# Editing a minibinder against Nitrospira Cas2

An aspartate near the end of a helical stretch marks one edge of this site on the CRISPR-associated endoribonuclease Cas2 from Nitrospira. Back along the helix, an alanine, a valine and an isoleucine form a hydrophobic strip bordered by charged side chains.

Target sequence: MRHHYLVTYDIADPKRLRRVFKTMKGFGAHVQFSVFQCDLPDIDLVRMKAALTDIIDLREDQVLIIDLGSADSNPIKRIESMGIKAELEARRARVV

Starting binder, 82 residues: SIEEEFEEALSLAKTDPEESAKRAISVLENYKSKHPELEEILKRVRNLRKKLERGEVSSEKVDRVLEIVLKDVRLLIMAAEQ

A model of the two together, with the target as the first chain:
Amino acid sequence: MRHHYLVTYDIADPKRLRRVFKTMKGFGAHVQFSVFQCDLPDIDLVRMKAALTDIIDLREDQVLIIDLGSADSNPIKRIESMGIKAELEARRARVV
Amino acid sequence: SIEEEFEEALSLAKTDPEESAKRAISVLENYKSKHPELEEILKRVRNLRKKLERGEVSSEKVDRVLEIVLKDVRLLIMAAEQ
């Protein structure tokens, strides 16, 4: 089961911020400062959350994960861009 | 149910975080043979317990992480049943 997610974060410490950015590059497309769009099966969402909780300070930092819906539902249509167009990943067929 | 058993473990997180983590691990281990995908979660909770034993995390972090883990358990178990 794959869903698209919009992941945004506010990280208080510069070292943690760099680590979060590097981690997120492994999970999704960088949309704008501290915002990623991810196309993930359920197990990879779990892996992403595990990786982020190993980095962030739960007292100082914030991560929001917005479920845009099933990859089959054309979830990127729920994102409206104004100004510079967001470079979003459309649903991709899974090749085994 | 795994959810009810995990919730019982989570209820201890603020007052007895070592017992909370220990029970959470036991719950995940008991259900792992039926749900192998729980291995990813089990590794995470075992690592949390190690950090707690070393004094590297607080009871608040144990509570917050186990809340997240419960959501992940629900996600993986419900997905497997679909």

Every structure and every effect on binding described here is computed, not measured.

The starting binder meets the target with two helices. From helix 3, E40 lies against target I43 and pairs with R47, R44 rests on target A50, and K51 pairs with that aspartate, D54. From helix 4, E60, K61 and R64 reach target R59, T53 and L58 respectively, while D72, L75 and L76 cover the stretch from target D42 to K49. Each trial is compared with the baseline, the best design up to that point.

## Trial 1: I41F

I41F is predicted to reduce affinity. Binder I41, on helix 3, only grazes target V46, and with phenylalanine there the binder has no reliable placement. A light contact need not mean spare room, and the rigid ring may be too large. The starting design remains the baseline.

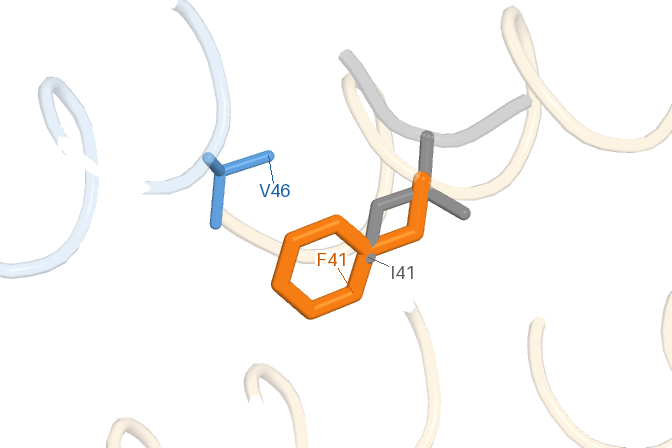
I41F beside target V46, with the old side chain in gray, the new one in orange and target residues in blue. Only one of the repeated predictions is pictured each time, with dashes for its possible hydrogen bonds; only those that persist from model to model count as bonds in the text.

## Trial 2: D72G

For this binder, D72G greatly helps predicted binding. On helix 4, D72 lies against target V46 and forms a salt bridge with K49, whereas glycine just brushes I43 and V46. The binder shifts: its R44 gains a salt bridge to target D54, and its K61 settles against T53 and hydrogen-bonds to the I56 backbone. Some packing on target D42, I43 and L58 is lost.

Removing a carboxylate from beside a hydrophobic residue plausibly lets the helices seat better, which would outweigh the lost charge pair. D72G enters the baseline.

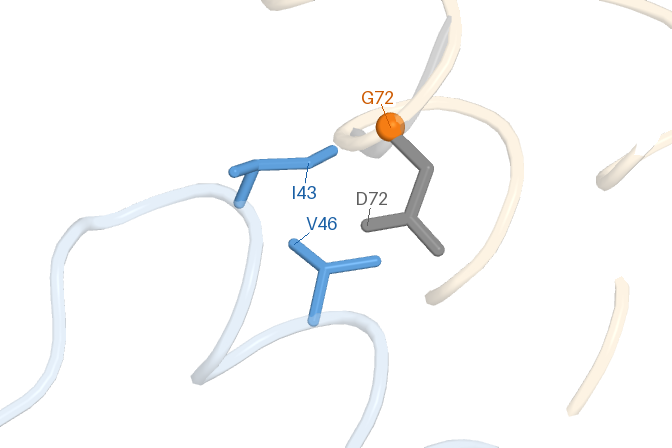
D72G with target I43 and V46, the old binder laid onto the new pose.

## Trial 3: R44Y+K61R+I68V

The R44Y+K61R+I68V variant has stronger computed binding than the baseline. On helix 3, Y44 hydrogen-bonds to target D54, replacing arginine's salt bridge and its contact with A50. On helix 4, R61 keeps lysine's bonds to the target backbone at T53 and I56 and adds one at D54, as suits a guanidinium group with several donors. The shorter V68 still touches target K49 and A50 but trades V46 for T53.

The pose moves again, bringing binder E37 and I41 onto target I43 while binder L75 loses its packing. All three edits are kept, though their separate contributions are unknown.

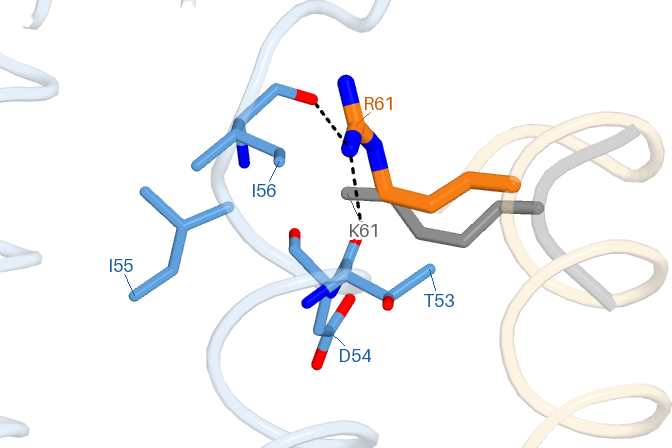
K61R with target T53, D54, I55 and I56, the old binder laid onto the new pose.

## Trial 4: E40L+L75K

The modeled complex suggests that E40L+L75K tightens binding. Binder E40 now lies against target R47 without its original salt bridge, and leucine keeps that contact, perhaps as a better match for the aliphatic part of the arginine. Position 75 on helix 4 has no consistent target contact before or after. The contacts do not settle which edit matters, and both are carried forward.

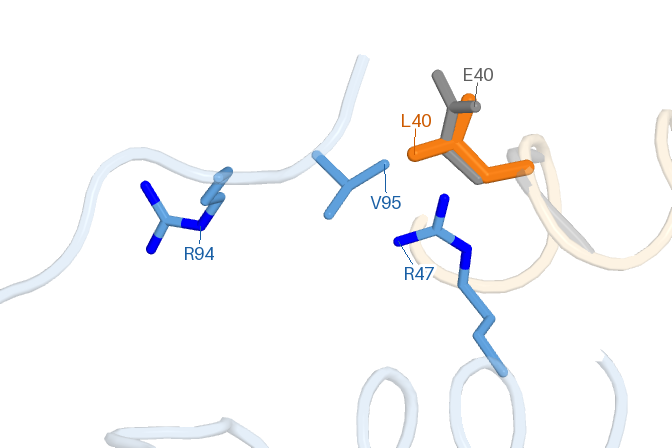
E40L with target R47, R94 and V95.

## Trial 5: I41E

The I41E variant's predicted affinity falls sharply. In the baseline, binder I41 sits against target V46 and R47, but the glutamate variant has no dependable pose. Although R47 offers a possible charge partner, partly burying a carboxylate beside valine probably costs more than pairing could repay. I41 stays.

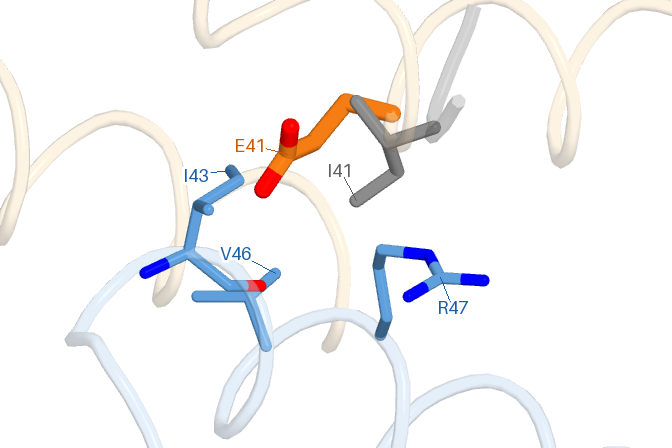
I41E laid onto the earlier pose, with target I43, V46 and R47.

## Trial 6: L38M+R64H

L38M+R64H is computed to be strongly affinity-reducing. On helix 3, methionine turns the glancing contact of L38 with target I43 into fuller packing. On helix 4, histidine rests on target L58 as arginine does. These contacts do not explain the loss, and neither edit is kept.

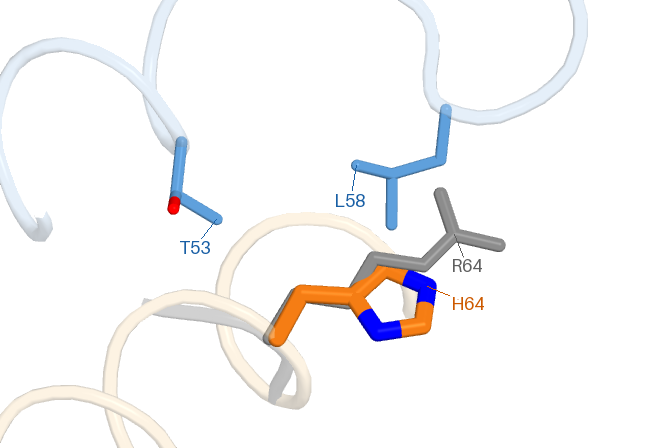
R64H with target T53 and L58.

## Trial 7: I41Y+R61H+R64M

I41Y+R61H+R64M is expected to hinder binding severely. In the baseline, binder I41 meets target V46 and R47, R61 bonds to the backbone of T53 and I56, and R64 covers L58. The variant cannot be placed with confidence. Tyrosine may crowd the target helix, and histidine may fall short of the backbone, but neither effect is isolated. The baseline stands.

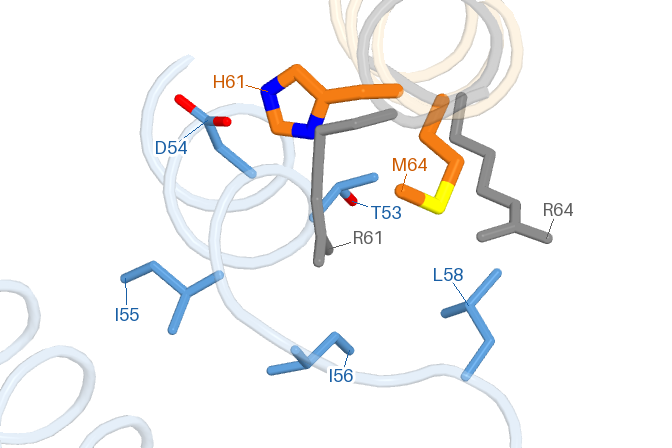
R61H+R64M laid onto the earlier pose, with target T53, D54, I55, I56 and L58.

## Trial 8: L40E+V68K+G72E

For L40E+V68K+G72E, modeled binding is far weaker than the baseline's. The edits put charges where binder L40 meets target R47, V68 covers K49, A50 and T53, and G72 skims V46. No trustworthy pose results. Earlier designs tolerate glutamate at 40, so the long charged side chains at 68 and 72 seem the likelier cause. All three edits are dropped.

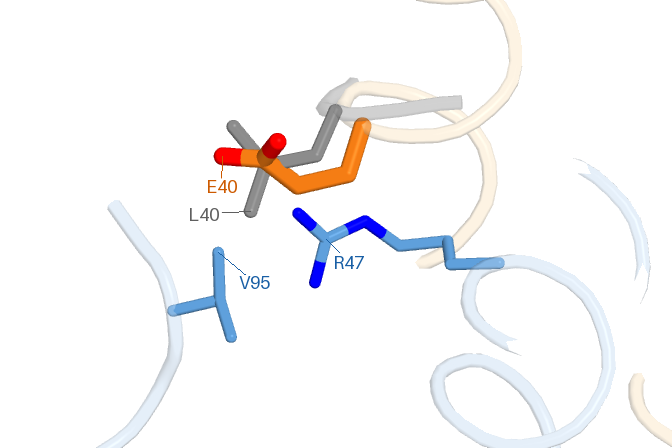
L40E laid onto the earlier pose, with target R47 and V95.

## Trial 9: G72A+V73I

Modeling suggests that G72A+V73I loosens binding greatly. On helix 4, G72 lightly touches target V46, and V73 grazes I43 and V46. Each edit adds just one carbon, yet the binder's placement becomes uncertain. The helices may approach too closely here to admit extra bulk, although either edit could be responsible. Neither is retained.

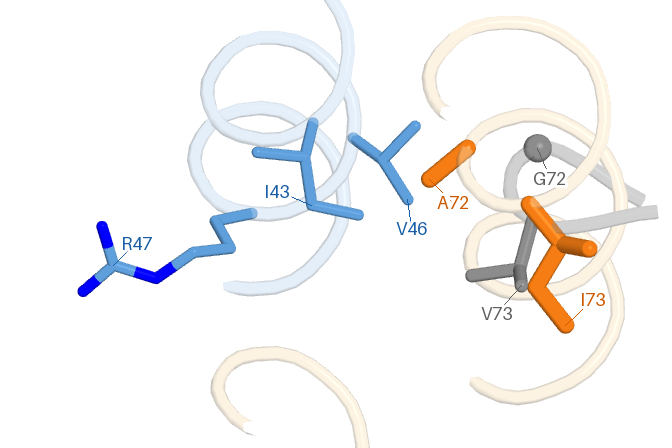
G72A+V73I laid onto the earlier pose, with target I43, V46 and R47.

## Trial 10: L76I

The L76I variant's predicted affinity is essentially maintained. At this position late in helix 4, both isomers lie against target D42 and I43, which suggests that the exact branching matters little. With no clear gain, the baseline keeps leucine.

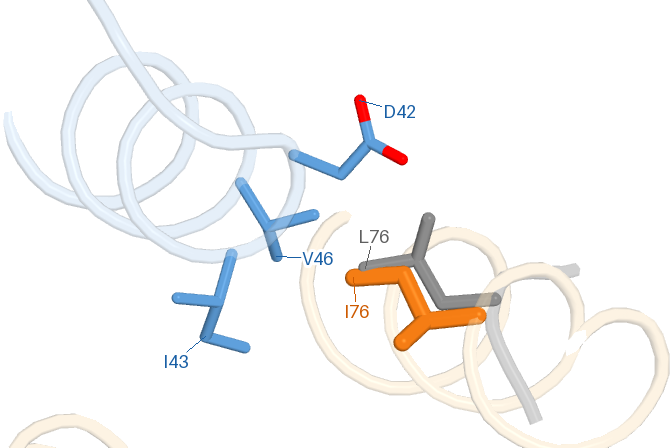
L76I with target D42, I43 and V46.

## Trial 11: E37I+R64Y+L76I

E37I+R64Y+L76I is predicted to reduce affinity heavily. Binder E37 normally lies on target I43, R64 on L58, and L76 on D42 and I43, but the variant has no reliable pose to compare. Since L76I alone is neutral, suspicion falls on E37I, R64Y or the combination. A hydrophobic partner does not necessarily call for a more hydrophobic side chain. The baseline is unchanged.

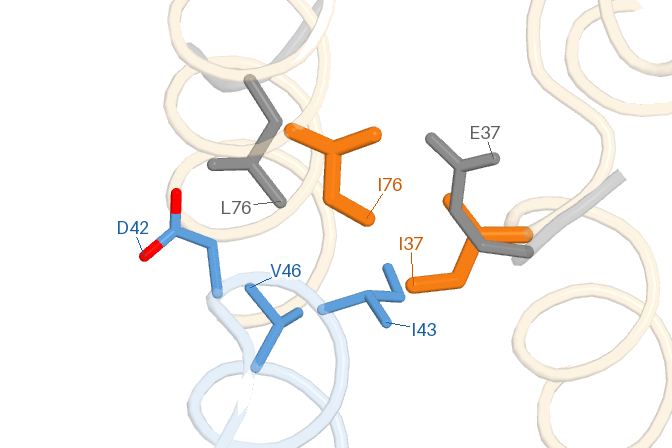
E37I+L76I laid onto the earlier pose, with target D42, I43 and V46.

## Trial 12: L40I+I41Y+V68H

For this binder, L40I+I41Y+V68H badly hinders computed binding. The edits span the middle of the interface, where binder L40 and I41 meet target R47, I41 also meets V46, and V68 lies over K49, A50 and T53. The variant finds no well-defined placement, possibly because rings at 41 and 68 hold the helices off the target. None is carried forward.

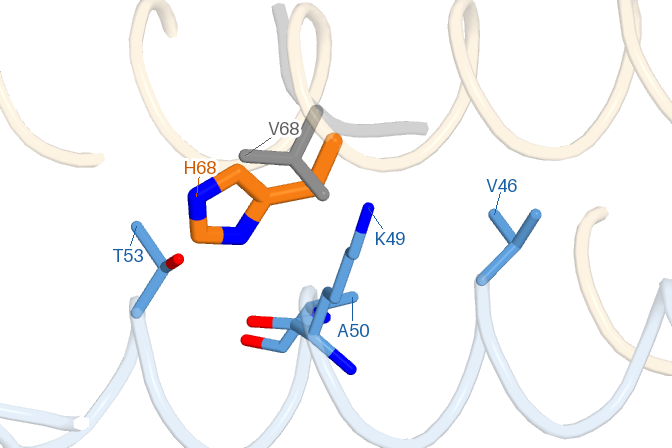
V68H laid onto the earlier pose, with target V46, K49, A50 and T53.

## Trial 13: L76R

With L76R, predicted binding is weaker than the baseline's. Arginine preserves the packing on target D42 and I43 and adds a salt bridge to D42, while binder L38, Y44 and R61 also gain contacts. These additions do not account for the decline. One possibility is that an exposed charge pair is a poor exchange for leucine's nonpolar cover of I43. L76 stays.

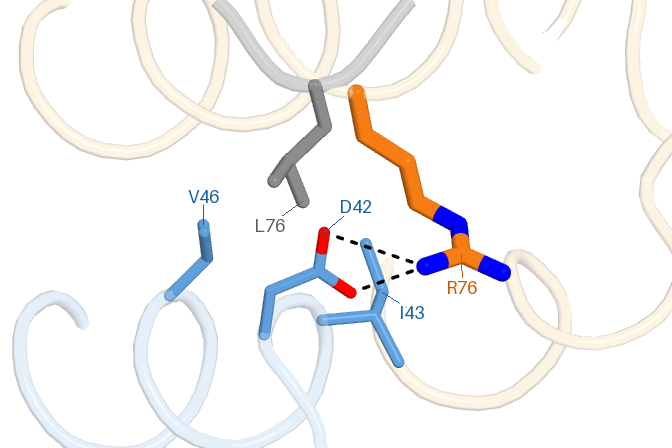
L76R with target D42, I43 and V46.

## Trial 14: K51R

The modeled complex indicates that K51R tightens binding. Binder K51, on helix 3, pairs with target D54 in the starting design but has no lasting contact in the current baseline. Arginine restores that salt bridge, and binder R61 regains its hydrogen bond to the D54 backbone. The longer reach and broader head of arginine probably suit the shifted pose. K51R joins the baseline.

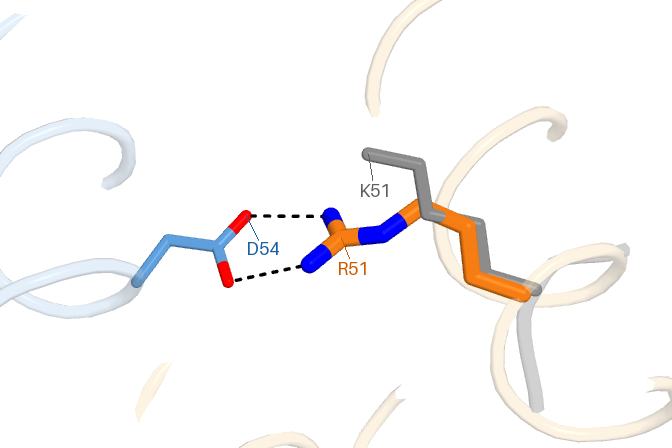
K51R with target D54.

## Trial 15: V69M

The V69M variant's computed affinity drops steeply. Binder V69, on helix 4, only skims target V46 and A50, and methionine leaves the pose unresolved. This single edit suggests that the space over the hydrophobic strip is too shallow for a long side chain, even a flexible one. Valine is retained.

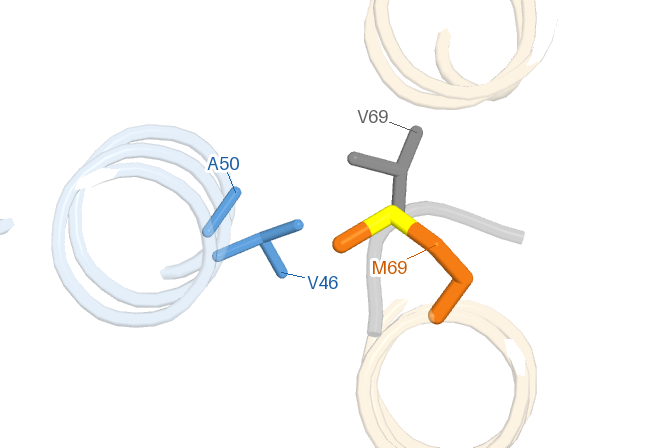
V69M with target V46 and A50.

## Trial 16: E37V+R61L

E37V+R61L is strongly affinity-reducing in the prediction. In the baseline, binder E37 rests on target I43, and R61 hydrogen-bonds to the backbone of T53, D54 and I56. The variant has no convincing placement. A leucine side chain cannot make those bonds, which is a likely cause, though E37V may contribute. Both edits are discarded.

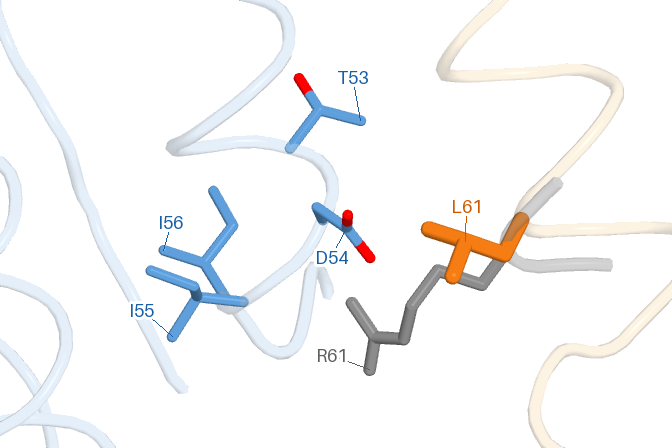
R61L laid onto the earlier pose, with target T53, D54, I55 and I56.

## Trial 17: L38F+I41Y+V57R

L38F+I41Y+V57R is expected to hinder binding greatly. Binder L38 grazes target I43, I41 nestles against I43, V46 and R47, and the loop residue V57 brushes D54. The edited binder cannot be positioned reliably. Crowding at 41 would fit every trial with an aromatic residue there, but tyrosine is never tested alone. The baseline holds.

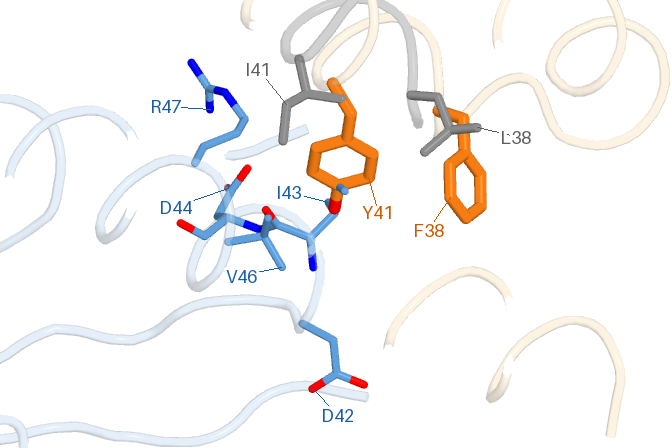
I41Y+L38F laid onto the earlier pose, with target D42, I43, D44, V46 and R47.

## The final design: E40L+R44Y+K51R+K61R+I68V+D72G+L75K

The best design combines the edits of trials 2, 3, 4 and 14. Its interface is modeled with confidence, and its predicted binding is far stronger than that of the starting binder.

Final sequence: SIEEEFEEALSLAKTDPEESAKRAISVLENYKSKHPELELILKYVRNLRKRLERGEVSSERVDRVLEVVLKGVRKLIMAAEQ

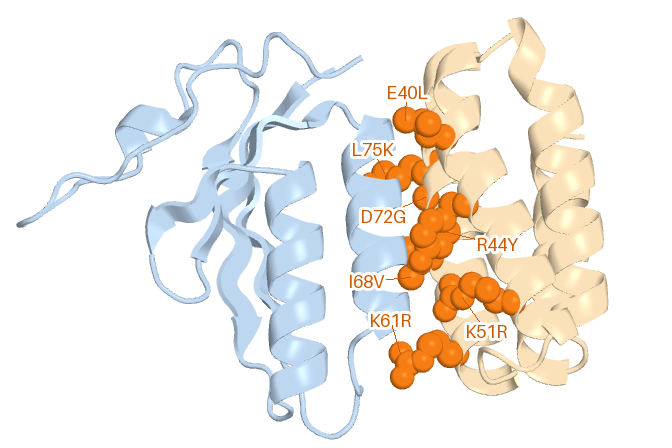
The final complex, with the target in pale blue, the binder in pale orange and the side chains that differ from the start as orange spheres.

## What this target wants from a binder

Along the strip formed by target I43, V46 and A50, the predictions favor compact, uncharged residues. Binder I41 and V68 supply the central packing, with V69 and G72 close alongside. Replacing aspartate with glycine at 72 gives the largest predicted gain. At the margins, binder L40 lies on target R47, E37 on I43 and R64 on L58, while position 76 accepts leucine or isoleucine against D42 and I43.

Around target D54, the predictions favor long hydrogen-bond donors. Binder Y44 hydrogen-bonds to the aspartate, R51 forms a salt bridge with it, and R61 engages the backbone of T53, D54 and I56. Binder V65 adds packing against T53 and D54.

The predictions argue against phenylalanine or glutamate at binder position 41, methionine at 69 and arginine at 76. Larger or charged residues at 68, even alanine at 72, and replacements for R61 or R64 also fare poorly, though that evidence comes from combined edits. Overall, the modeled target favors a close fit over its hydrophobic strip, with polar contacts gathered around D54.